# Nanobody mutations at the interface with Vsr

The target was DNA mismatch endonuclease Vsr from Hymenobacteraceae, or possibly one domain of it.

Target sequence: MQKPRKKKKKYRLPATPPLTAQERVSKNMRANKSKNTQPEVTLRKALWQAGLRGYRLHWKHAPGKPDICYPGRQLAIYVHGCFWHRCPHCQPALPKSNTTFWEEKFAKNQARDQRHRAQLKAANWQVLVIWECQLQQDLAGCLFAIKALHEGVPDSYSWAA

Starting nanobody (VHH), numbered sequentially rather than by an antibody scheme: QVQLQQSGGGLVQAGGSLRLSCAASGRIKGLLVFGWFRQAPGKEREFVGGIRVRTGSTTYADSVRGRFTISRDDAKATVYLQMNSLKPEDTAVYYCATVALDDTGDAEEAVLIWGQGTQVTVSS

A model of the two together, with the target as the first chain:
């Protein structure tokens, strides 16, 4: 399948060369603002309205401080931005300039994401990753998956044929 | 990966009945729940009802409670949606979905899997 956002050869991402110190401060502020993004707010409101309350946001006692978690259920939910976390579903376009810089950034993000998920698994947490594109297109499905996990995961289960 | 194959849709008069099927194949271990959803043209997809695999416990959206029933056939790995007392407002594409646990990677993750959709049309 063609990438959903194939960019023309003349197209570049908005001039993102190696950042100056001031640009790094501004980018860090935007990264800190990744908390409470519009998709996260949409999801939190929907969870509250569906009665799936009692969640914690960026809870410091959960490995990786997941965007949303239910500590009593040991359920961690990540709401991943598609560009930054490299969504496998919508496959956002790769930057065509500063390729070494972006490759390093994406690799660091993916390694951190993987490490946090491994830490959660070692602590017996269930993890659900919700991509920005999935949430925008299918809020009902996202809620269904969260509710299924919130109700509990049995120690063993099978659907016998 | 698990795959969901749907069947059973079609055209029916108001007051009539239809039964939709959702057959699971492939990796069917680790399925927590099945759900039925529907989407009418120009509307958001909405939850219709669900069944928890281990217990058989069912839930339903208010708009279909008392008219729709979810059941399953464990030997065929198939979930059904029996739709009775159908109304024109029930016209939609119906989707089944399942939540599966995938423990093959470096973390236990849940995956939402969808069937292909089945048109149901209720004429007045």
């Amino acid at each position: 399948m063609q990438k959903p956002r194939k960019k023309k050869k003349k197209y570049r991402l908005p001039a993102t060369p190696p950042l100056t110190a001031q640009e790094r401060v501004s980018k860090n502020m935007r990264a800190n603002k990744s908390k409470n993004t519009q998709p996260e707010v949409t999801l939190r409101k929907a969870l509250w309205q569906a009665g799936l309350r009692g969640y914690r946001l960026h809870w410091k006692h959960a490995p990786g401080k997941p965007d949303i978690c239910y500590p009593g259920r040991q359920l961690a939910i990540y709401v991943h931005g598609c560009f930054w976390h490299r969504c496998p579903h919508c496959q956002p376009a790769l930057p065509k300039s500063n390729t070494t810089f972006w490759e390093e950034k994406f690799a660091k993000n993916q390694a951190r994401d993987q490490r946090h998920r491994a830490q959660l698994k070692a602590a017996n947490w269930q993890v659900l990753v919700i991509w920005e594109c999935q949430l925008q297109q299918d809020l009902a499905g996202c809620l269904f998956a969260i509710k299924a996990l919130h109700e509990g995961v049995p120690d063993s289960y099978s659907w016998a044929a | 990966q698990v795959q969901l194959q749907q069947s059973g849709g079609g055209l029916v008069q108001a007051g009539g009945s239809l039964r939709l099927s959702c057959a699971a194949s492939g990796r069917i271990k680790g399925l927590l729940v099945f759900g039925w959803f529907r989407q009418a043209p120009g509307k958001e997809r909405e939850f219709v009802g669900g069944i928890r695999v281990r217990t058989g416990s069912t839930t339903y959206a208010d708009s279909v409670r008392g008219r729709f029933t979810i059941s399953r056939d464990d030997a065929k790995a198939t979930v059904y949606l029996q739709m009775n007392s159908l109304k024109p407002e029930d016209t939609a594409v119906y989707y089944c979905a399942t939540v599966a646990l995938d423990d093959t990677g470096d973390a236990e993750e849940a995956v939402l899997i969808w069937g292909q959709g089945t048109q149901v049309t209720v004429s007045s």

Every structure and outcome here reflects a computational prediction of the interface, and none was measured in a lab.

## Step 1. V33A/D106R

With V33A/D106R, the binder was predicted to hold the target more firmly than the starting design did. In CDR1, V33 had rested against F144 and A148 on a target helix, and the smaller alanine only brushed them. In CDR3, D106 had grazed target A118 and K121, while arginine grazed K121 alone. Binder L32 also lost contact with target Y157.

These lighter contacts did not explain the gain. Alanine may have relieved crowding against the helix, but the mutations were not tested separately. Both were carried forward.

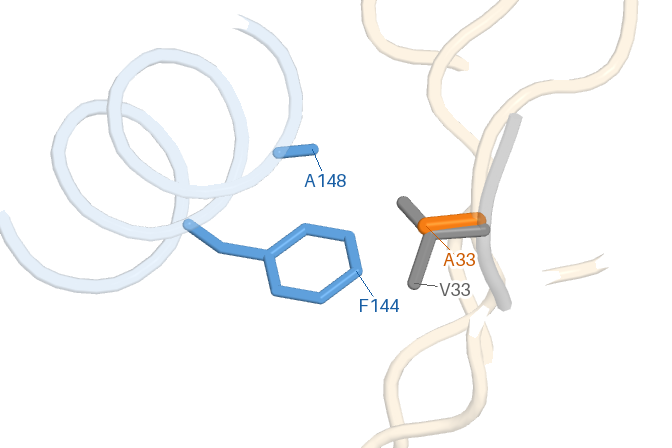
V33A beside target F144 and A148, with the old side chain in gray, the new one in orange and target residues in blue. Throughout, dashed lines are the polar contacts of just the one model drawn; some don't hold up in repeat predictions, and the text doesn't count them.

## Step 2. S57R/T104S

When S57R/T104S was introduced, the predicted verdict for binding was essentially no change. S57 in CDR2 had made no lasting contact, whereas arginine reached target E151 and formed a salt bridge. Neither threonine nor serine at CDR3 position 104 engaged the target.

Binder R52 already paired with E151, so another positive charge there may have had little to add. Neither mutation was kept.

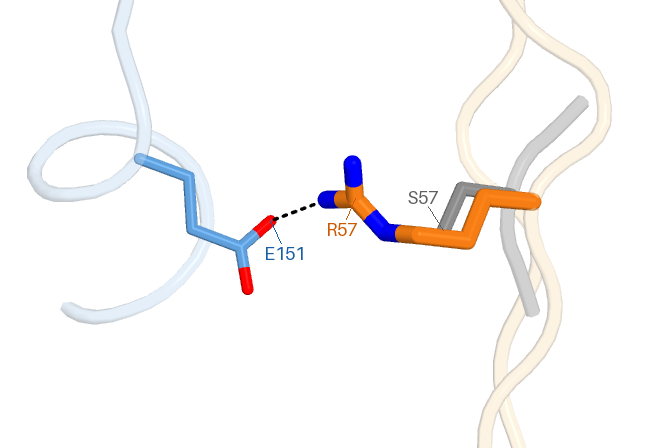
S57R with target E151.

## Step 3. G35M/E109D

Introduced into the best design so far, G35M/E109D severely impaired predicted binding. G35 in CDR1 had lain just within reach of target F144, and methionine pressed directly against that ring. In CDR3, E109 had formed a salt bridge with target R117 and leaned on V127. The shorter aspartate lost the bridge and only skimmed V127.

The binder shifted on the target. Its framework residue F37 left A140 and F144 for D138, and R52 lost its hydrogen bond to the backbone of target A148. Methionine may have taken up room that F144 needed, although the shortened acid could also have contributed. The pair was dropped.

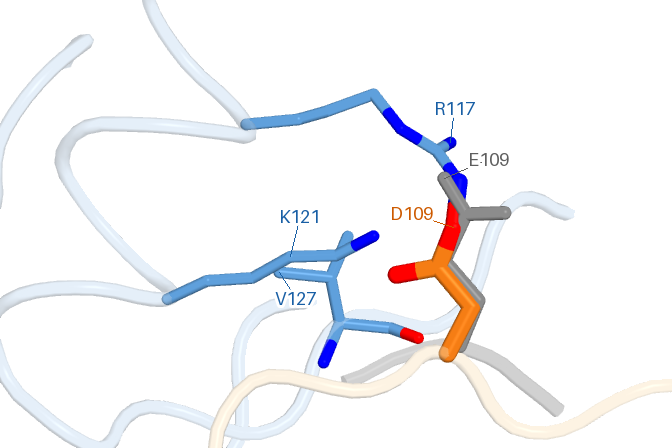
E109D with target R117, K121 and V127.

## Step 4. L32A/L112D

With L32A/L112D, the modelled association with the target seemed to deteriorate sharply. L32 in CDR1 had nestled against target L149 and V153, and L112 in CDR3 had covered G141 and F144. The mutant could not be placed reliably, so its contacts were unknown.

One mutation trimmed a hydrophobic side chain, and the other put a charge where a nonpolar patch had been covered. Burying aspartate without a partner is usually costly, but either change could have done the damage. Both leucines stayed.

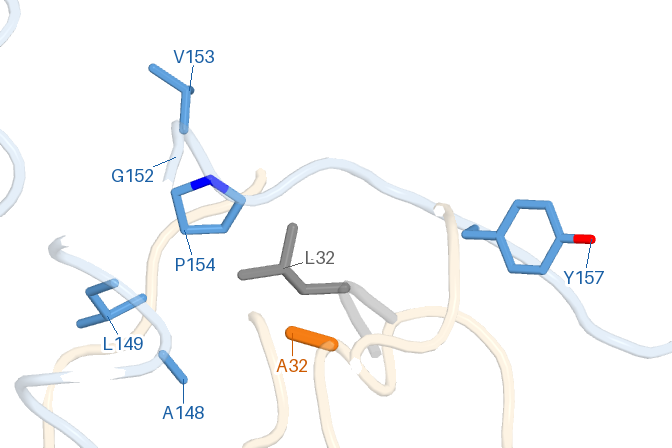
L32A with the target surface around L149, V153 and Y157.

## Step 5. F34I/E109L

With F34I/E109L, the binder was expected to hold the target about as firmly as the best design so far. Isoleucine at CDR1 position 34 preserved the contact that phenylalanine had made with target W159. Leucine at 109 gave up the salt bridge but lay against target R117, V127 and V129.

Position 34 evidently did not require an aromatic ring. At 109, nonpolar contact may have compensated for the lost charge pair, which the aspartate of step 3 was poorly suited to do. The mutations were not carried forward.

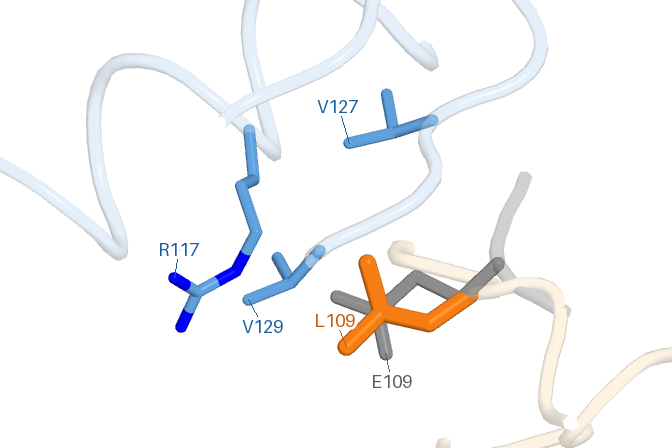
E109L with target R117, V127 and V129.

## Step 6. G35P/L101V

Once G35P/L101V was introduced, the computed verdict for binding was a large impairment. Proline bore against target F144, which glycine had only brushed. In CDR3, valine at 101 made the same faint contacts as leucine with target Q126, L149 and V153.

The binder moved much as it had in step 3. Its F37 came off F144, R52 lost the bond to the A148 backbone, and L31 separated from target W159. The repeated pattern cast suspicion on position 35, where proline would both add bulk and remove a backbone hydrogen-bond donor. Both mutations were discarded.

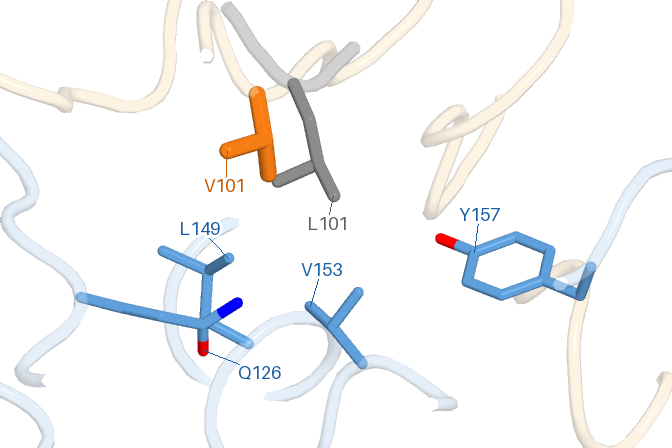
L101V with target Q126, L149, V153 and Y157.

## Step 7. A33L/E108M

In this binder, A33L/E108M greatly weakened predicted binding. Leucine at 33 restored close contact with target F144 and A148, but binder L32 lost target L149, and R52 lost its bond to the A148 backbone. E108 in CDR3 had lain against target K121 and formed a salt bridge with it. Methionine retained only the backbone hydrogen bond to target V127.

Together with step 1, this suggested that bulk at 33 held neighboring residues off the helix, although the change at 108 prevented a firm attribution. The best design so far was unchanged.

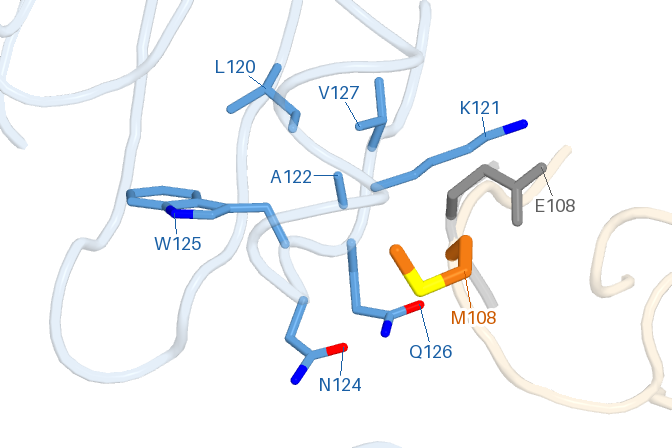
E108M with nearby target residues, including K121, W125, Q126 and V127.

## Step 8. R52K/L101F

With R52K/L101F, the predicted association seemed to deteriorate. Lysine at CDR2 position 52 kept the salt bridge to target E151 but lacked arginine's hydrogen bonds to the backbone of A148 and G152. Phenylalanine at 101 made fuller contact than leucine with target Q126, L149 and V153, and also reached P154.

Meanwhile, binder L31 and D74 both lost hold of target W159. The larger ring may have disturbed the target's C-terminal loop, gaining local contact at a cost farther away, but its effect could not be separated from the lysine's. Neither was retained.

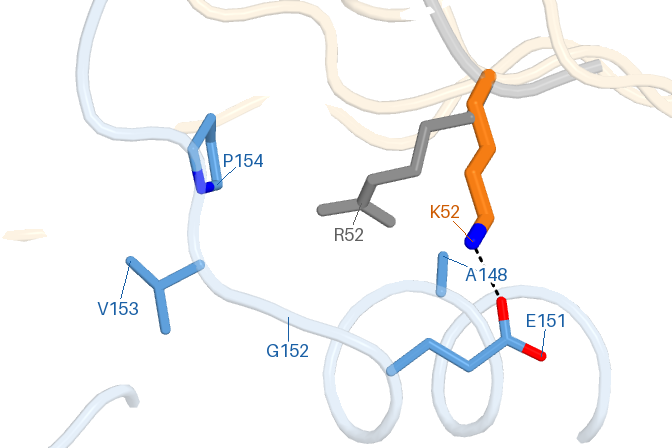
R52K with target A148, E151 and G152.

## Step 9. L101R/E108G

With L101R/E108G, the binder was predicted to grip the target more firmly. Where leucine had made only glancing contacts, R101 lay along target Q126 and hydrogen-bonded to it. G108 surrendered the salt bridge to target K121, but kept the backbone bond to V127 and added backbone pairing with W125.

Binder D102 took over the bridge to K121, A107 reached target N124, and V99 reached L149. Glycine's flexibility may have let CDR3 settle along the edge of the target strand while arginine supplied a polar partner for Q126. The gain came despite R52 losing its bonds to the target backbone and L32 leaving V153. The pair became part of the best design so far.

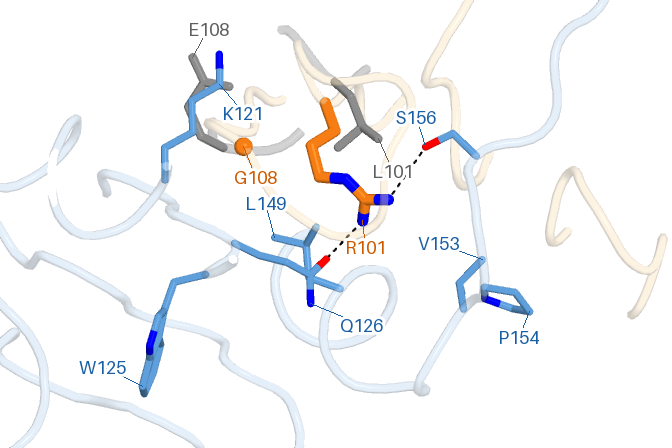
L101R and E108G with surrounding target residues, including K121, W125 and Q126.

## Step 10. G35F/R101G

When G35F/R101G was introduced, the verdict for predicted binding was a severe impairment. Phenylalanine at 35 pushed against target G141 and F144, while glycine at 101 lost the hold on Q126 entirely. The binder shifted, with F37 leaving target A140 and F144, and V99 also leaving F144.

Methionine, proline and phenylalanine at 35 had each touched F144 in a complex where F37 no longer did. Each came with another mutation, but the simplest inference was that glycine left necessary space for the target's ring. G35 and R101 were retained.

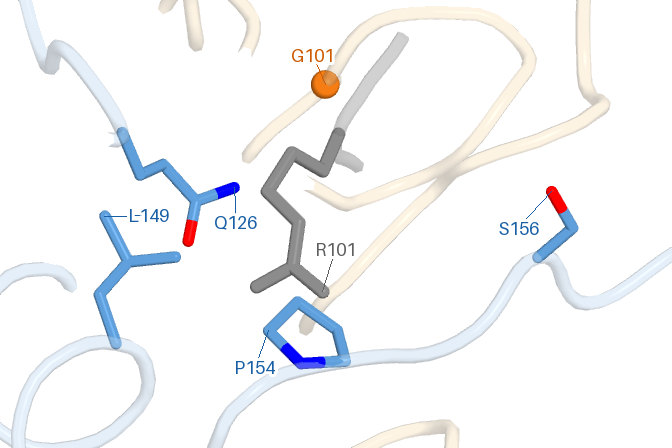
R101G with target Q126, L149, P154 and S156.

## Step 11. R52N/D103S

Added to the best design so far, R52N/D103S had no clear effect on predicted binding. Asparagine lost the salt bridge to target E151 and kept only a faint contact. In CDR3, D103 had grazed target K121, and serine made no persistent contact. Binder R54 also came away from target Y157.

The E151 bridge therefore appeared dispensable in this design, in keeping with the lack of benefit from adding one in step 2. The pair was not adopted.

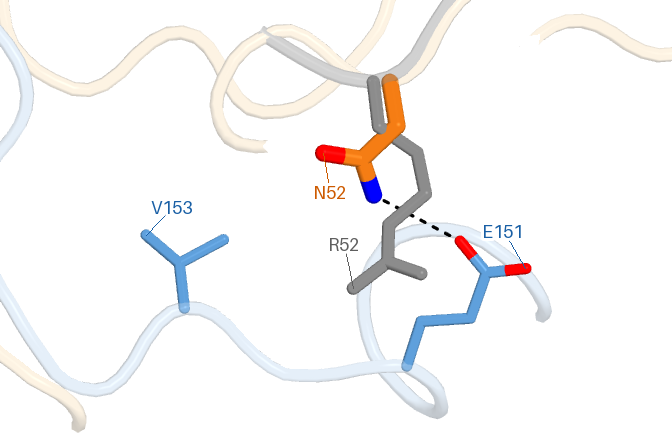
R52N with target E151 and V153.

## Step 12. G108P/L112F

With G108P/L112F, the computed association seemed to weaken. Proline at 108 rested against target R117 and K121 and kept the backbone bond to V127, but lost the one to W125. Phenylalanine at 112 retained leucine's contacts with target G141 and A145 but missed F144. Binder F47 also left F144, R101 lost its hydrogen bond to Q126, and A107 left N124, although D102 gained a backbone bond involving Q126.

Proline has no backbone amide hydrogen and little flexibility, which plausibly disrupted the strand pairing. The ring at 112 may also have fitted the helix less well. Both mutations were set aside.

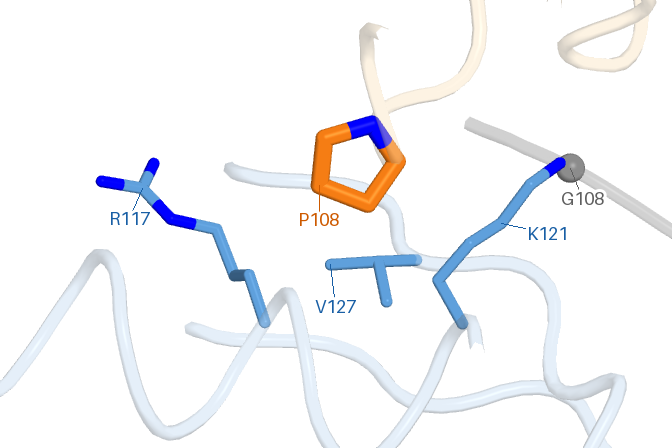
G108P with target R117, K121 and V127, with the old binder superimposed on the new pose.

## Step 13. F34Y/R101P

With F34Y/R101P, the binder was predicted to hold the target less firmly. Tyrosine at 34 lost target W159 and only skimmed F144. Proline at 101 could not reproduce arginine's hydrogen bond and stayed at the fringe of Q126. The binder changed position, with V53 and A77 losing W159 and R54 losing Y157, while L32 gained contact with target A148.

Since isoleucine had been tolerated at 34, tyrosine's added length or hydroxyl may have been unwelcome in the nonpolar pocket around W159. The weakened Q126 contact was another plausible cause. Neither mutation was kept.

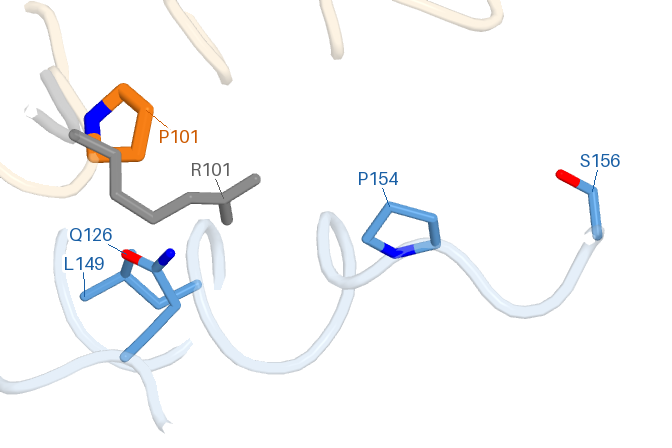
R101P with target Q126, L149, P154 and S156.

## Step 14. K29S/T55S

When K29S/T55S was introduced, the expected verdict for binding was little or no change. Lysine and serine at CDR1 position 29 both just brushed target S158, and neither residue at CDR2 position 55 made a stable contact. Both positions seemed too peripheral to matter much, and the best design so far stood.

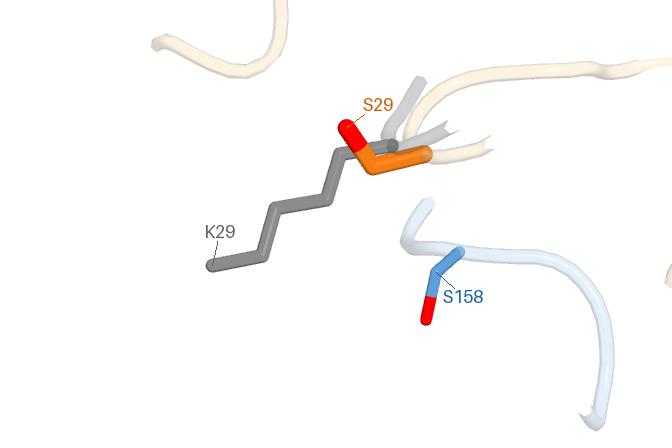
K29S with target S158.

## Step 15. K29S/A107G

Introduced together, K29S/A107G left predicted binding about the same. This time S29 had no lasting contact with the target. A107 in CDR3 had sat against target N124 and W125, whereas glycine made only light contact with these and Q126. The alanine methyl apparently contributed little, as would be expected if this stretch held mainly through its backbone. The pair was not carried forward.

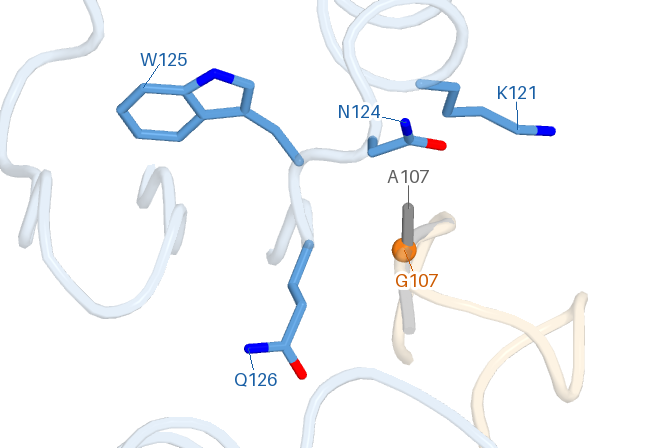
A107G with target K121, N124, W125 and Q126.

## The final design

The best design overall came from step 9 and carried V33A/L101R/D106R/E108G. It was predicted to bind far better than the starting nanobody, with a confidently modelled interface in which R106 also formed a salt bridge with target D155.

Final sequence: QVQLQQSGGGLVQAGGSLRLSCAASGRIKGLLAFGWFRQAPGKEREFVGGIRVRTGSTTYADSVRGRFTISRDDAKATVYLQMNSLKPEDTAVYYCATVARDDTGRAGEAVLIWGQGTQVTVSS

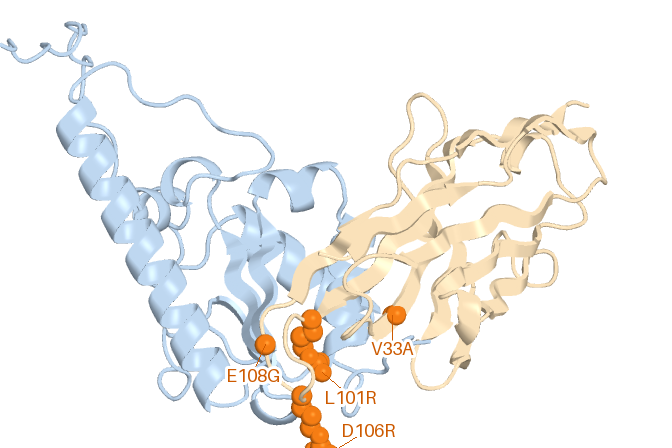
The whole final complex, with the target in pale blue, the binder in pale orange and side chains that differ from the start as orange spheres.

## What this target wants from a binder

The predictions favored a close nonpolar fit around target F144 and its helix, supplied by binder L32, F37, F47, V99, L112 and W114, with room left by alanine at 33 and glycine at 35. At the target strand, they favored backbone pairing from G108 and A110 with W125 and V127, and a long hydrogen-bonding side chain at 101, here arginine, facing Q126. Target W159 suited a nonpolar pocket of binder V53, A77, V79 and either phenylalanine or isoleucine at 34.

Individual salt bridges seemed less important, since those from 52 and 109 could be given up without a clear predicted cost. Positions 29, 55, 57, 103, 104 and 107 also tolerated the substitutions tried.

Because mutations always came in pairs, the warnings remained inferences. The predictions argued most consistently against replacing glycine at 35, and also against bulk at 33, a trimmed side chain at 32, tyrosine at 34, nonpolar residues or glycine at 101, proline or methionine at 108, and an acid or aromatic ring at 112.